The starting design is an antibody Fv modelled against the HIT domain of NitFhit, the nitrilase and fragile histidine triad fusion protein of Caenorhabditis elegans. It sits mostly on the target's loops, with the heavy chain making most of the contacts. All structures and effects on binding described here are computational predictions, not laboratory measurements.

Target sequence: GGLKFARFNIPADHIFYSTPHSFVFVNLKPVTDGHVLVSPKRVVPRLTDLTDAETADLFIVAKKVQAMLEKHHNVTSTTICVQDGKDAGQTVPHVHIHILPRRAGDFGD

Starting design: VH: EVQLVQSGAEVKKPGSSVKVSCKASGYTFTFSYMHWVRQAPGQGLEWIGEILVKYDWDNYNQKFKDRATLTVDKSTSTAYMELSSLRSEDTAVYYCARQLLDTDEDTPIDIWGQGTLVTVSS VL: DIQMTQSPSSVSASVGDRVTITCKASQGISNELAWYQQKPGKSPKLLIYADNKLASGVPSRFSDSGSGTDFTLTISSLQPEDFATYFCQQSDIDPITFGGGTKVEIK

Predicted structure:
């Protein structure tokens, strides 16, 4: 048992939070320490195909996860982004929000 | 009954292109992946790429990225694989194979077309 | 790319024999392993997928086991229709890759 992310199975031990509509899992290719993804449980490639309930739940979960990760990593800034559509750089055809805890100098800026 | 019926065998010269068709029936074509896999004579199987039908979302094995093009015609439930700049080592049987997309169930690549022999020779 | 190494490349066996085919991944993979049967001149036929799930119509003499890098297909009592080539397939990490195949031949 796990949940589907497009055609991929995400093992249950990589999922650390879920609601009836959404789940949160560790990014397989993290950009920064603590990089996680929030996705709807329904396998849907585009953000505009979500129901209103799914959309609300997804972003409420993202907000909660941001707060958790900022406390855990002792940071006060987070990048939250969605690449929606192949031409926007979305590589996996399943809606997902990237949550990246940030600190000064983590990308060499 | 679920069926994938591919176009007939082709003989091609090096440097040319081939476009193989795969007509699907007996299931909902749009909420599925169509995979393309080839098998050289006496050899194993090599994945070329996939297309998520509803969204025209193609994804390729890096080896083929510059030469392969996967497309679909949703109105005829037909998938296509085009391979350009053909070489003798491209001689193989080319298969289409479907994978249903399901939120709740494990869905493997389960149904394969009959195969299309493409022979590349001078 | 994940290399899937099958062994043996061929095996000669008699009806009723237990046949074991191994597949080794070049790095750890999840439970996305599938097994296919292919007879000469035919397309591959799905036998087993995910965590030991039999495809429709596949008899219970077929089973798989393993995790991480080491996976095994077992045919508990070989039947005449089982003489074929068998392939493993991983889809955990792109590109999808297949084992080189194991030909099961009549002795």
């Amino acid at each position: 048992g796990g949940l589907k992310f497009a055609r991929f199975n995400i093992p249950a031990d990589h999922i650390f939070y879920s609601t009836p509509h959404s789940f949160v899992f560790v990014n397989l290719k993290p950009v920064t320490d603590g990089h996680v993804l929030v996705s709807p449980k329904r396998v849907v490639p585009r953000l505009t195909d979500l129901t209103d309930a799914e959309t609300a739940d997804l972003f409420i979960v993202a907000k909660k996860v941001q707060a958790m990760l900022e406390k855990h990593h002792n940071v006060t800034s987070t990048t939250i982004c969605v690449q929606d559509g192949k031409d926007a750089g979305q590589t996996v055809p399943h809606v997902h929000i990237h949550i990246l805890p940030r600190r000064a100098g983590d990308f060499g800026d | 009954e679920v069926q994938l019926v591919q176009s007939g065998a082709e003989v091609k010269k090096p440097g040319s292109s081939v476009k193989v068709s795969c007509k699907a029936s007996g299931y909902t074509f749009t909420f599925s992946y169509m995979h393309w896999v080839r098998q050289a004579p006496g050899q194993g199987l090599e994945w070329i790429g996939e297309i998520l039908v509803k969204y025209d979302w193609d994804n390729y094995n890096q080896k083929f990225k510059d030469r392969a093009t996967l497309t679909v015609d949703k109105s005829t439930s037909t998938a296509y694989m085009e391979l350009s700049s053909l070489r003798s080592e491209d001689t193989a049987v080319y298969y289409c194979a479907r994978q249903l997309l399901d939120t709740d169930e494990d869905t493997p690549i389960d149904i394969w077309g009959q195969g299309t022999l493409v022979t590349v020779s001078s | 790319d994940i290399q899937m190494t099958q062994s043996p490349s061929s095996v000669s066996a008699s009806v009723g024999d237990r046949v074991t085919i191994t597949c080794k991944a070049s790095q750890g993979i999840s439970n996305e392993l599938a097994w296919y049967q292919q007879k000469p001149g035919k397309s591959p036929k799905l036998l087993i997928y995910a965590d030991n799930k039999l495809a429709s119509g596949v008899p219970s003499r077929f089973s798989d086991s393993g995790s991480g890098t080491d996976f095994t297909l077992t045919i508990s009592s070989l039947q005449p229709e089982d003489f074929a080539t068998y392939f493993c397939q991983q889809s955990d990490i792109d590109p999808i890759t297949f084992g080189g195949g194991t030909k099961v031949e009549i002795k």

Numbering runs sequentially along each chain, not by an antibody scheme. Target R7 is surrounded by heavy-chain Y33, E50 and Q99 and light-chain D94 and I96, with both acids forming salt bridges to it. Light-chain D94 also rests against target F8, and light-chain E32 hydrogen-bonds to target N9.

In CDR-H2, heavy-chain W57 lies across target G85, K86, Q90 and P93, while heavy-chain L52 touches target P93 and heavy-chain D58 pairs with target K86. Heavy-chain Y55 meets target P45, R46 and D49. In CDR-H3, heavy-chain L101 and T103 together cover target R42 and V43, and the backbone of heavy-chain E105 bonds to target K4. This design is the first baseline.

## Variant 1

Q: Is the heavy-chain W57Q+E105I variant predicted to bind less or more avidly than the baseline?

A: Far less avidly in the prediction, so the baseline stays. No reliable pose emerges, leaving the new contacts unknown. Glutamine probably cannot replace the broad ring lying across target G85, K86, Q90 and P93. Heavy-chain E105 reaches target K4 through its backbone, making it the less obvious cause, though the substitutions are not separated.

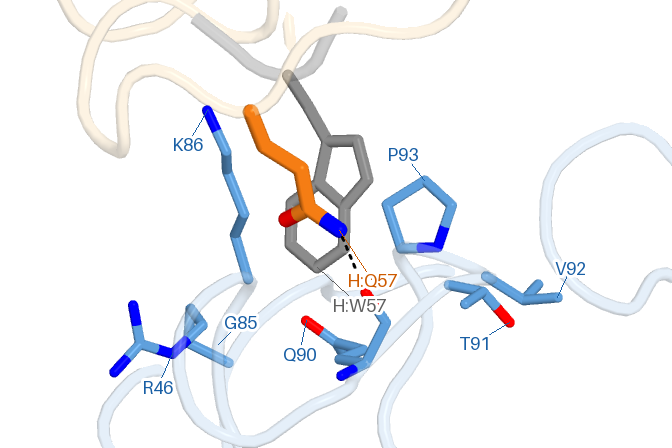
Heavy-chain W57Q, with the old side chain in gray, the new one in orange and target residues including K86, Q90 and P93 in blue. Here and below, any dashes link polar atoms that lie close in one sampled model; the text goes by what most predictions agree on, which may be fewer bonds.

## Variant 2

Q: Does heavy-chain Y33E+E50D+Q99E make the binder stick better in the model?

A: No, it probably makes predicted binding worse, and the baseline stands. All three acids form salt bridges with target R7, but the packing that the old side chains provide disappears. Crowding negative charges around one arginine may cost more in repulsion and lost hydration than it returns.

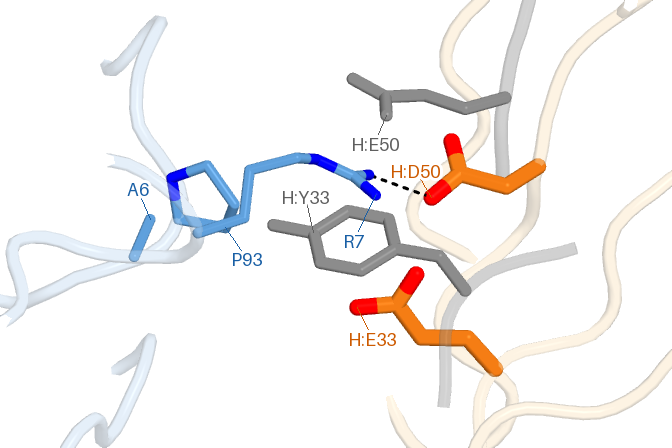
Heavy-chain Y33E+E50D with target A6, R7 and P93.

## Variant 3

Q: What is the predicted binding outcome of heavy-chain T103D with light-chain E32D+D94P?

A: No meaningful shift, so nothing is carried forward. Heavy-chain D103 touches target V43 but loses threonine's hydrogen bond there and its contact with target R42. The shorter light-chain D32 hardly reaches target N9, and light-chain P94 stays against target F8 without bridging to target R7. These losses do not explain the level result, which may hide opposing effects.

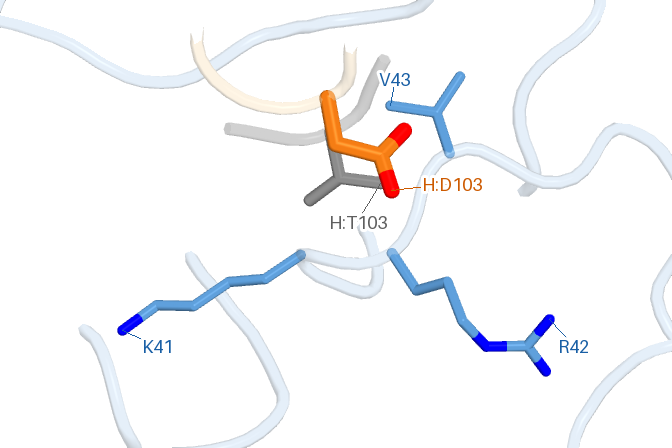
Heavy-chain T103D beside target K41, R42 and V43.

## Variant 4

Q: What is the call on heavy-chain W57F+D58T: keep, cut or indifferent?

A: Cut; predicted binding worsens greatly. The model cannot place this variant with confidence. Phenylalanine offers a smaller surface than tryptophan, and neutral threonine cannot maintain the salt bridge to target K86. Either loss could loosen CDR-H2.

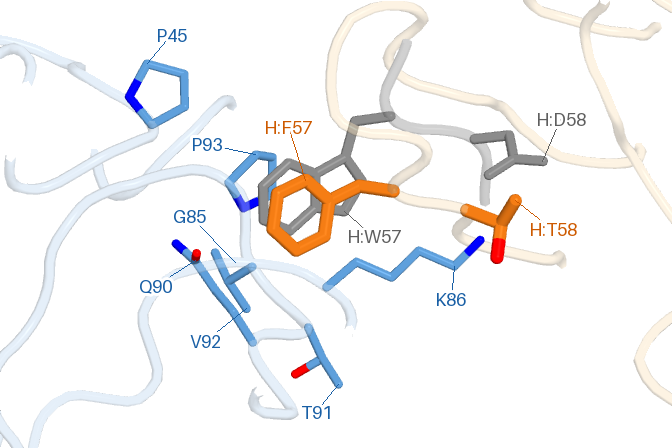
Heavy-chain W57F+D58T with target G85, K86, Q90 and P93.

## Variant 5

Q: Would heavy-chain F31S+W57Y be a gain or a loss for binding?

A: A predicted loss, and the baseline remains. Heavy-chain position 31 has no steady contact before or after. Heavy-chain Y57 hydrogen-bonds to the backbone of target Q90, T91 and V92 but leaves target G85, and contacts with target R42, R46 and D49 vanish elsewhere. The new bonds may not repay the altered fit, although an indirect effect of F31S remains possible.

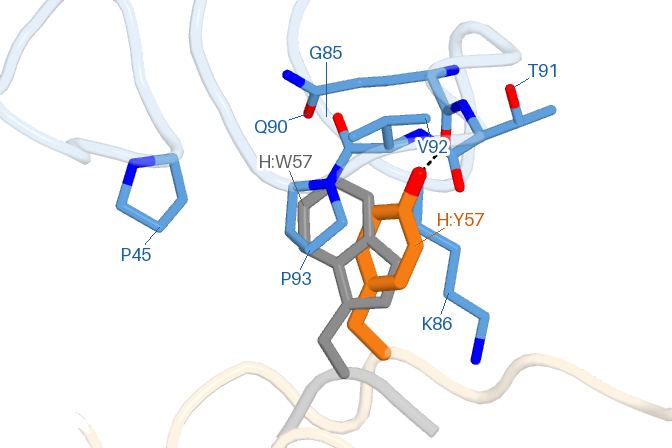
Heavy-chain W57Y with target G85, K86 and Q90 through P93.

## Variant 6

Q: Does heavy-chain D58T with light-chain E32D bind less or more avidly than the baseline in the model?

A: Far less avidly, as modelled, so both are dropped. There is no dependable pose to inspect. Threonine removes the charge that pairs with target K86, while aspartate shortens the reach toward target N9. D58T also appears in variant 4, whereas E32D is tolerated in variant 3, which points toward the missing salt bridge.

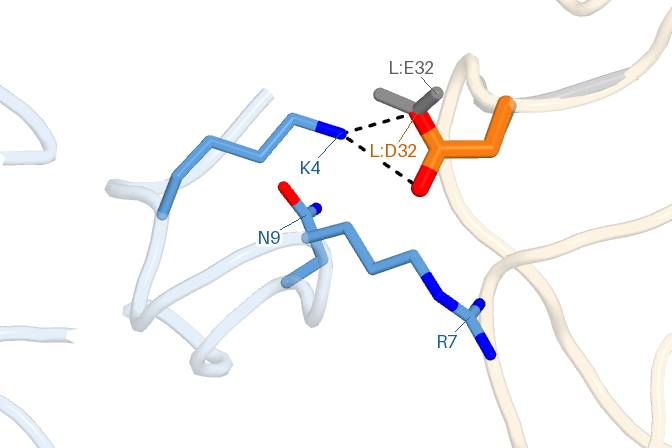
Light-chain E32D near target K4, R7 and N9, with the old binder laid onto the new pose.

## Variant 7

Q: Is heavy-chain D58L with light-chain E32Q expected to make the binder stick better?

A: No, predicted binding becomes much worse, and the baseline holds. The pose is again uncertain. Glutamine could in principle still hydrogen-bond to target N9, but leucine offers no charge to target K86. That strengthens the inference that heavy-chain position 58 needs its acid.

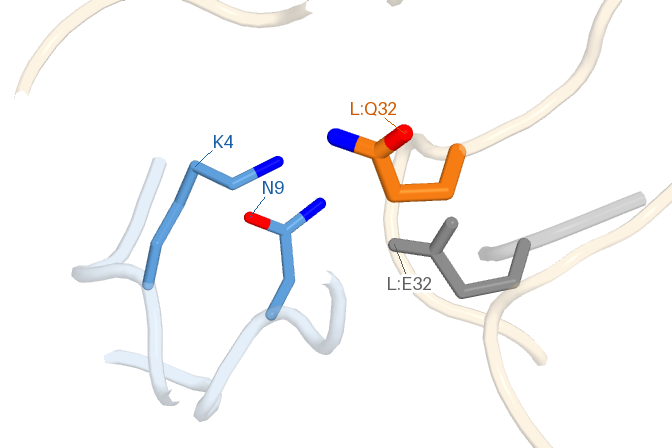
Light-chain E32Q with target K4 and N9.

## Variant 8

Q: What is the binding outcome of light-chain D94Y+I96Q?

A: A large predicted reduction, so neither is kept. No trustworthy pose results. Both original residues meet target R7, one through charge and the other through nonpolar packing. A bulky neutral ring and a polar amide plausibly disrupt that side of the arginine's pocket.

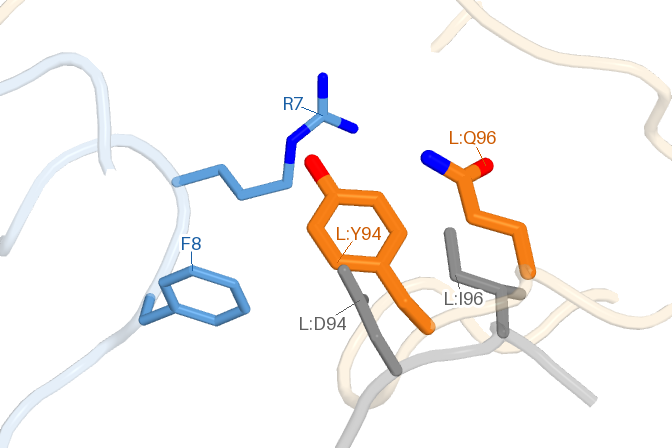
Light-chain D94Y+I96Q beside target R7 and F8.

## Variant 9

Q: Keep, cut or indifferent for heavy-chain Y55V+L101A+E105W?

A: Cut; computed binding falls sharply. The model finds no convincing placement. Valine and alanine trim side chains that rest on target P45, R46 and V43, while tryptophan replaces an acid near the positive target K4. Lost packing, lost charge or added bulk could each contribute.

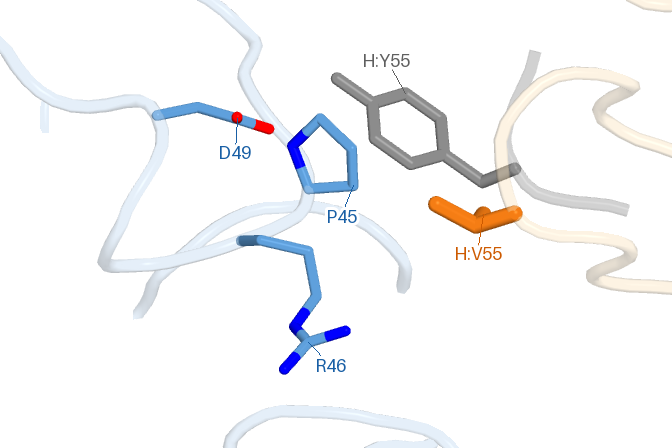
Heavy-chain Y55V with target P45, R46 and D49.

## Variant 10

Q: Would heavy-chain F31D with light-chain D51A+S91D be a gain or a loss?

A: Neither one in the prediction, so the baseline is unchanged. Heavy-chain position 31 and light-chain position 51 lack steady target contacts in either form, and light-chain position 91 only grazes target R7 and F8. Contacts gained and lost elsewhere appear to balance.

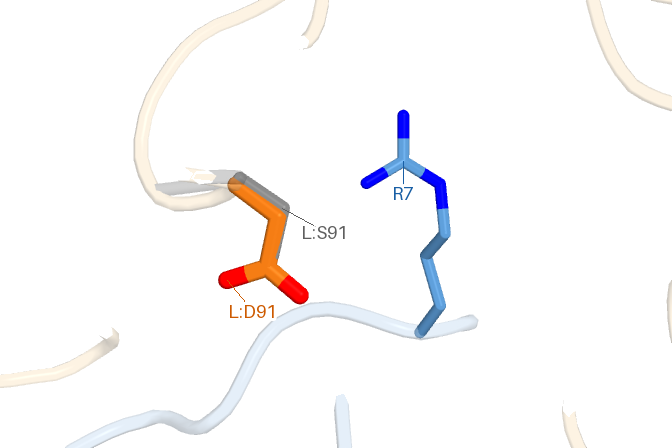
Light-chain S91D near target R7.

## Variant 11

Q: Is heavy-chain T103D with light-chain E32D predicted to bind less or more avidly than the baseline?

A: More avidly in the model, and this becomes the baseline. Heavy-chain D103 keeps the hydrogen bond to the backbone of target V43 and packs there instead of on target R42. Light-chain D32 loses steady contact with target N9. The contacts alone do not explain the gain, but an acid may suit the nearby target K41 and R42. Variant 3 differs only by light-chain D94P, so that proline appears to cancel the benefit.

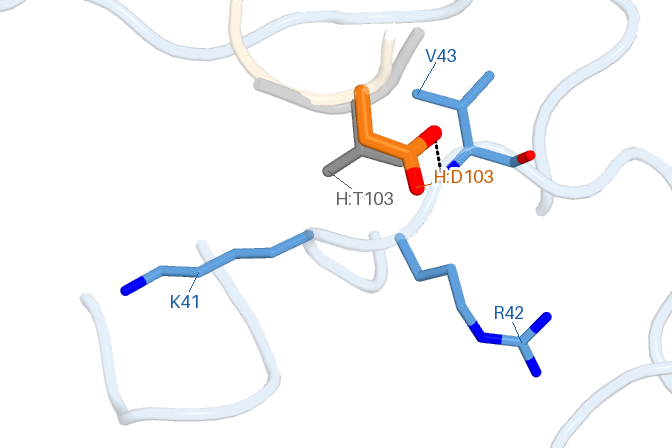
Heavy-chain T103D with target K41, R42 and V43.

## Variant 12

Q: Does light-chain S30G+D92A make the modelled binder stick better?

A: Yes, it improves predicted binding, and both substitutions join the baseline. Light-chain position 30 still has no steady contact, while light-chain A92 brushes target F8 and no longer grazes target L28. Elsewhere, heavy-chain D106 and light-chain D32 gain hydrogen bonds to target N9. The smaller residues may let neighbouring loops settle, though neither can be credited alone.

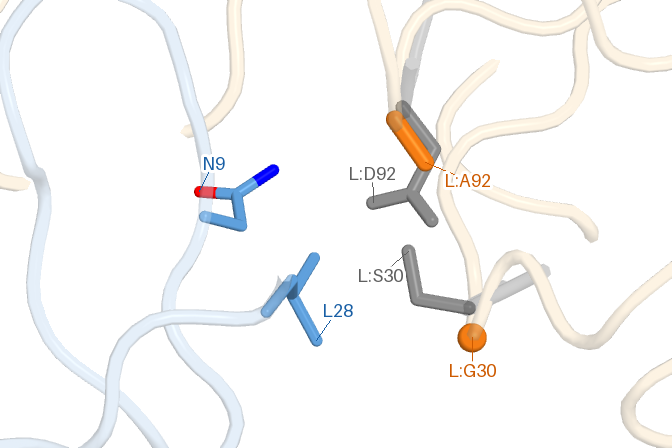
Light-chain S30G+D92A with target N9 and L28.

## Variant 13

Q: What is the binding outcome of heavy-chain Y55E with light-chain D94M?

A: A steep predicted reduction, leaving the baseline in place. The complex has no reliable arrangement. Glutamate puts a charge where a ring rests on the nonpolar target P45, and methionine removes a charge that pairs with target R7. Both are plausible mismatches.

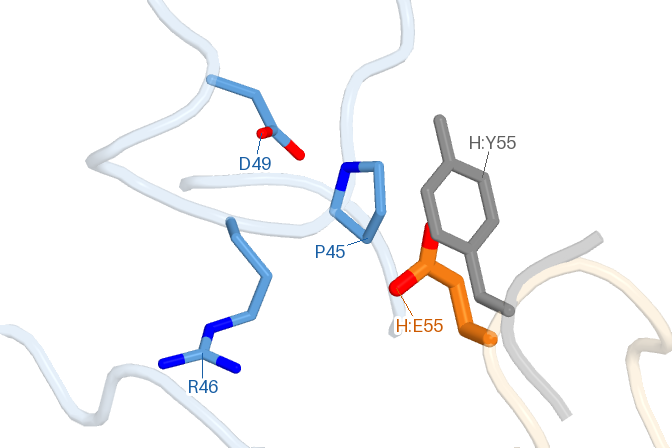
Heavy-chain Y55E beside target P45, R46 and D49.

## Variant 14

Q: What is the call on heavy-chain D58S+D103E with light-chain D94T: keep, cut or indifferent?

A: Cut; predicted binding is far worse. Heavy-chain S58 scarcely reaches target K86, and light-chain T94 offers target R7 a hydrogen bond in place of a salt bridge while leaving target F8. Heavy-chain E103 adds packing against target R42 and a bond to the backbone of target V43, both absent from the current baseline. The lost salt bridges probably outweigh those additions.

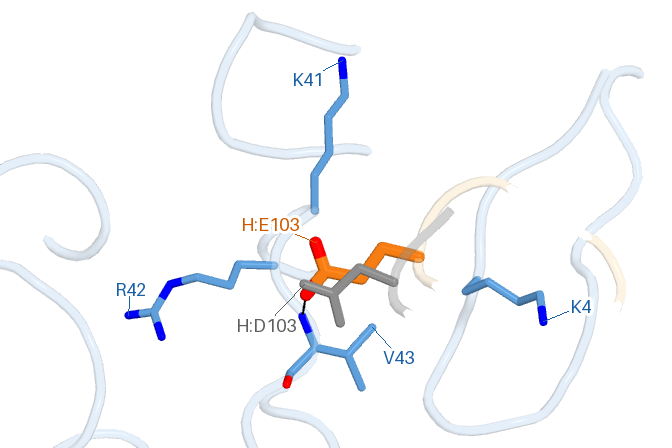
Heavy-chain D103E with target K4, K41, R42 and V43.

## Variant 15

Q: Would heavy-chain Y33D+Q99S with light-chain D94I be a gain or a loss?

A: A large predicted loss, so the baseline stays. No pose is secure enough to interpret. All three positions border target R7, and the substitutions remove both an aromatic wall and an existing salt bridge. A new acid elsewhere around the arginine apparently cannot compensate.

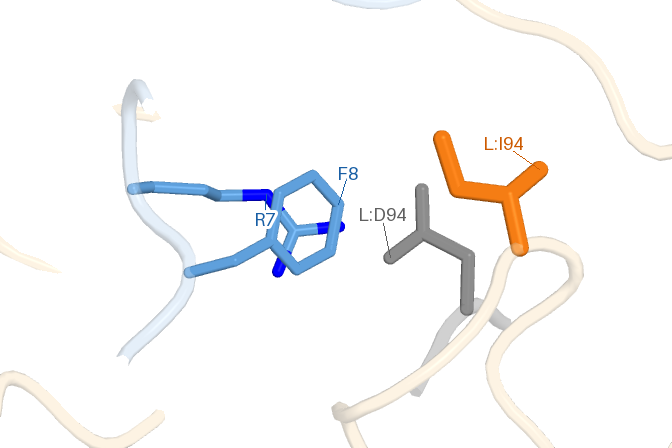
Light-chain D94I beside target R7 and F8.

## Variant 16

Q: Is light-chain A92F+D94F expected to bind less or more avidly than the baseline?

A: Far less avidly by prediction, and neither is retained. The model settles on no clear pose. Aromatic rings might seem good partners for target F8, but these remove an acid from target R7 and may crowd CDR-L3.

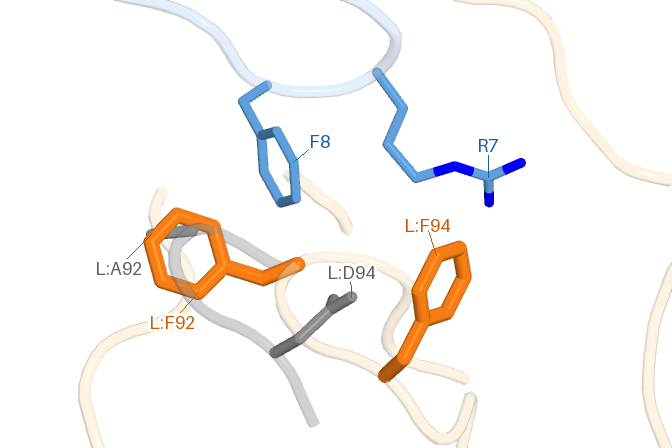
Light-chain A92F+D94F with target R7 and F8.

## Variant 17

Q: Does heavy-chain Q99M+D103E with light-chain D51A make the binder stick better in the model?

A: Yes, it improves predicted binding, and all three are kept. Heavy-chain M99 packs against target R7, which glutamine only skims in the baseline. The longer heavy-chain E103 reaches target R42 and hydrogen-bonds to the backbone of target V43. Light-chain A51 makes no steady contact. Heavy-chain D102 gains a backbone bond to target K4, while heavy-chain D106 loses its bond to target N9. Better packing and reach are likely contributors, but no substitution is isolated.

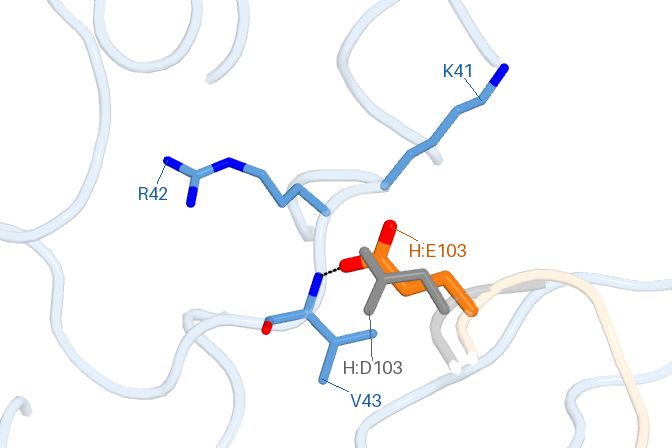
Heavy-chain D103E beside target K41, R42 and V43.

## The resulting design

Variant 17 is the best overall, with predicted binding far better than the start. Relative to that design, it carries heavy-chain Q99M+T103E and light-chain S30G+E32D+D51A+D92A.

Final design: VH: EVQLVQSGAEVKKPGSSVKVSCKASGYTFTFSYMHWVRQAPGQGLEWIGEILVKYDWDNYNQKFKDRATLTVDKSTSTAYMELSSLRSEDTAVYYCARMLLDEDEDTPIDIWGQGTLVTVSS VL: DIQMTQSPSSVSASVGDRVTITCKASQGIGNDLAWYQQKPGKSPKLLIYAANKLASGVPSRFSDSGSGTDFTLTISSLQPEDFATYFCQQSAIDPITFGGGTKVEIK

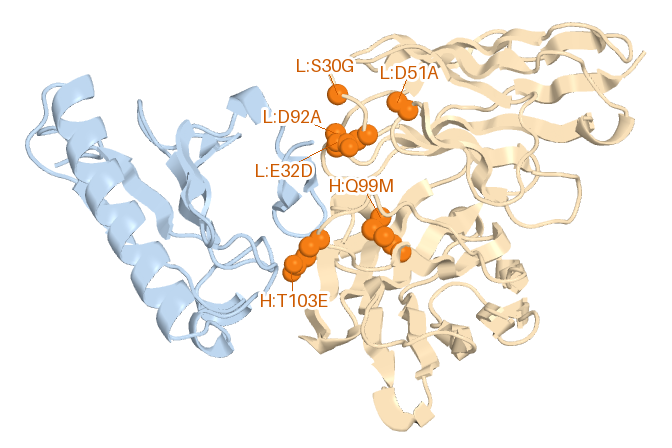
The whole final complex, with the target in pale blue, the binder in pale orange and the side chains that differ from the start as orange spheres.

## What this target wants

The predictions favor a mixture of charge and packing around target R7: acids at heavy-chain E50 and light-chain D94, with the ring of heavy-chain Y33 and the flexible, nonpolar heavy-chain M99 alongside. Around target K86 and P93, they favor the broad ring of heavy-chain W57 next to the acid of heavy-chain D58. Heavy-chain L52 and Y55 supply further packing against target P93 and P45, respectively.

Near target R42 and V43, the better designs carry an acid at heavy-chain position 103, glutamate in the best. They also have small residues at light-chain positions 30 and 92, with light-chain D32 hydrogen-bonding to target N9.

The predictions argue against shrinking heavy-chain W57 or Y55, removing the charge of heavy-chain D58 or light-chain D94, adding bulky rings to CDR-L3 and, less certainly, trading the packing around target R7 for more acids. Because every variant combines substitutions, these preferences for individual positions remain inferences.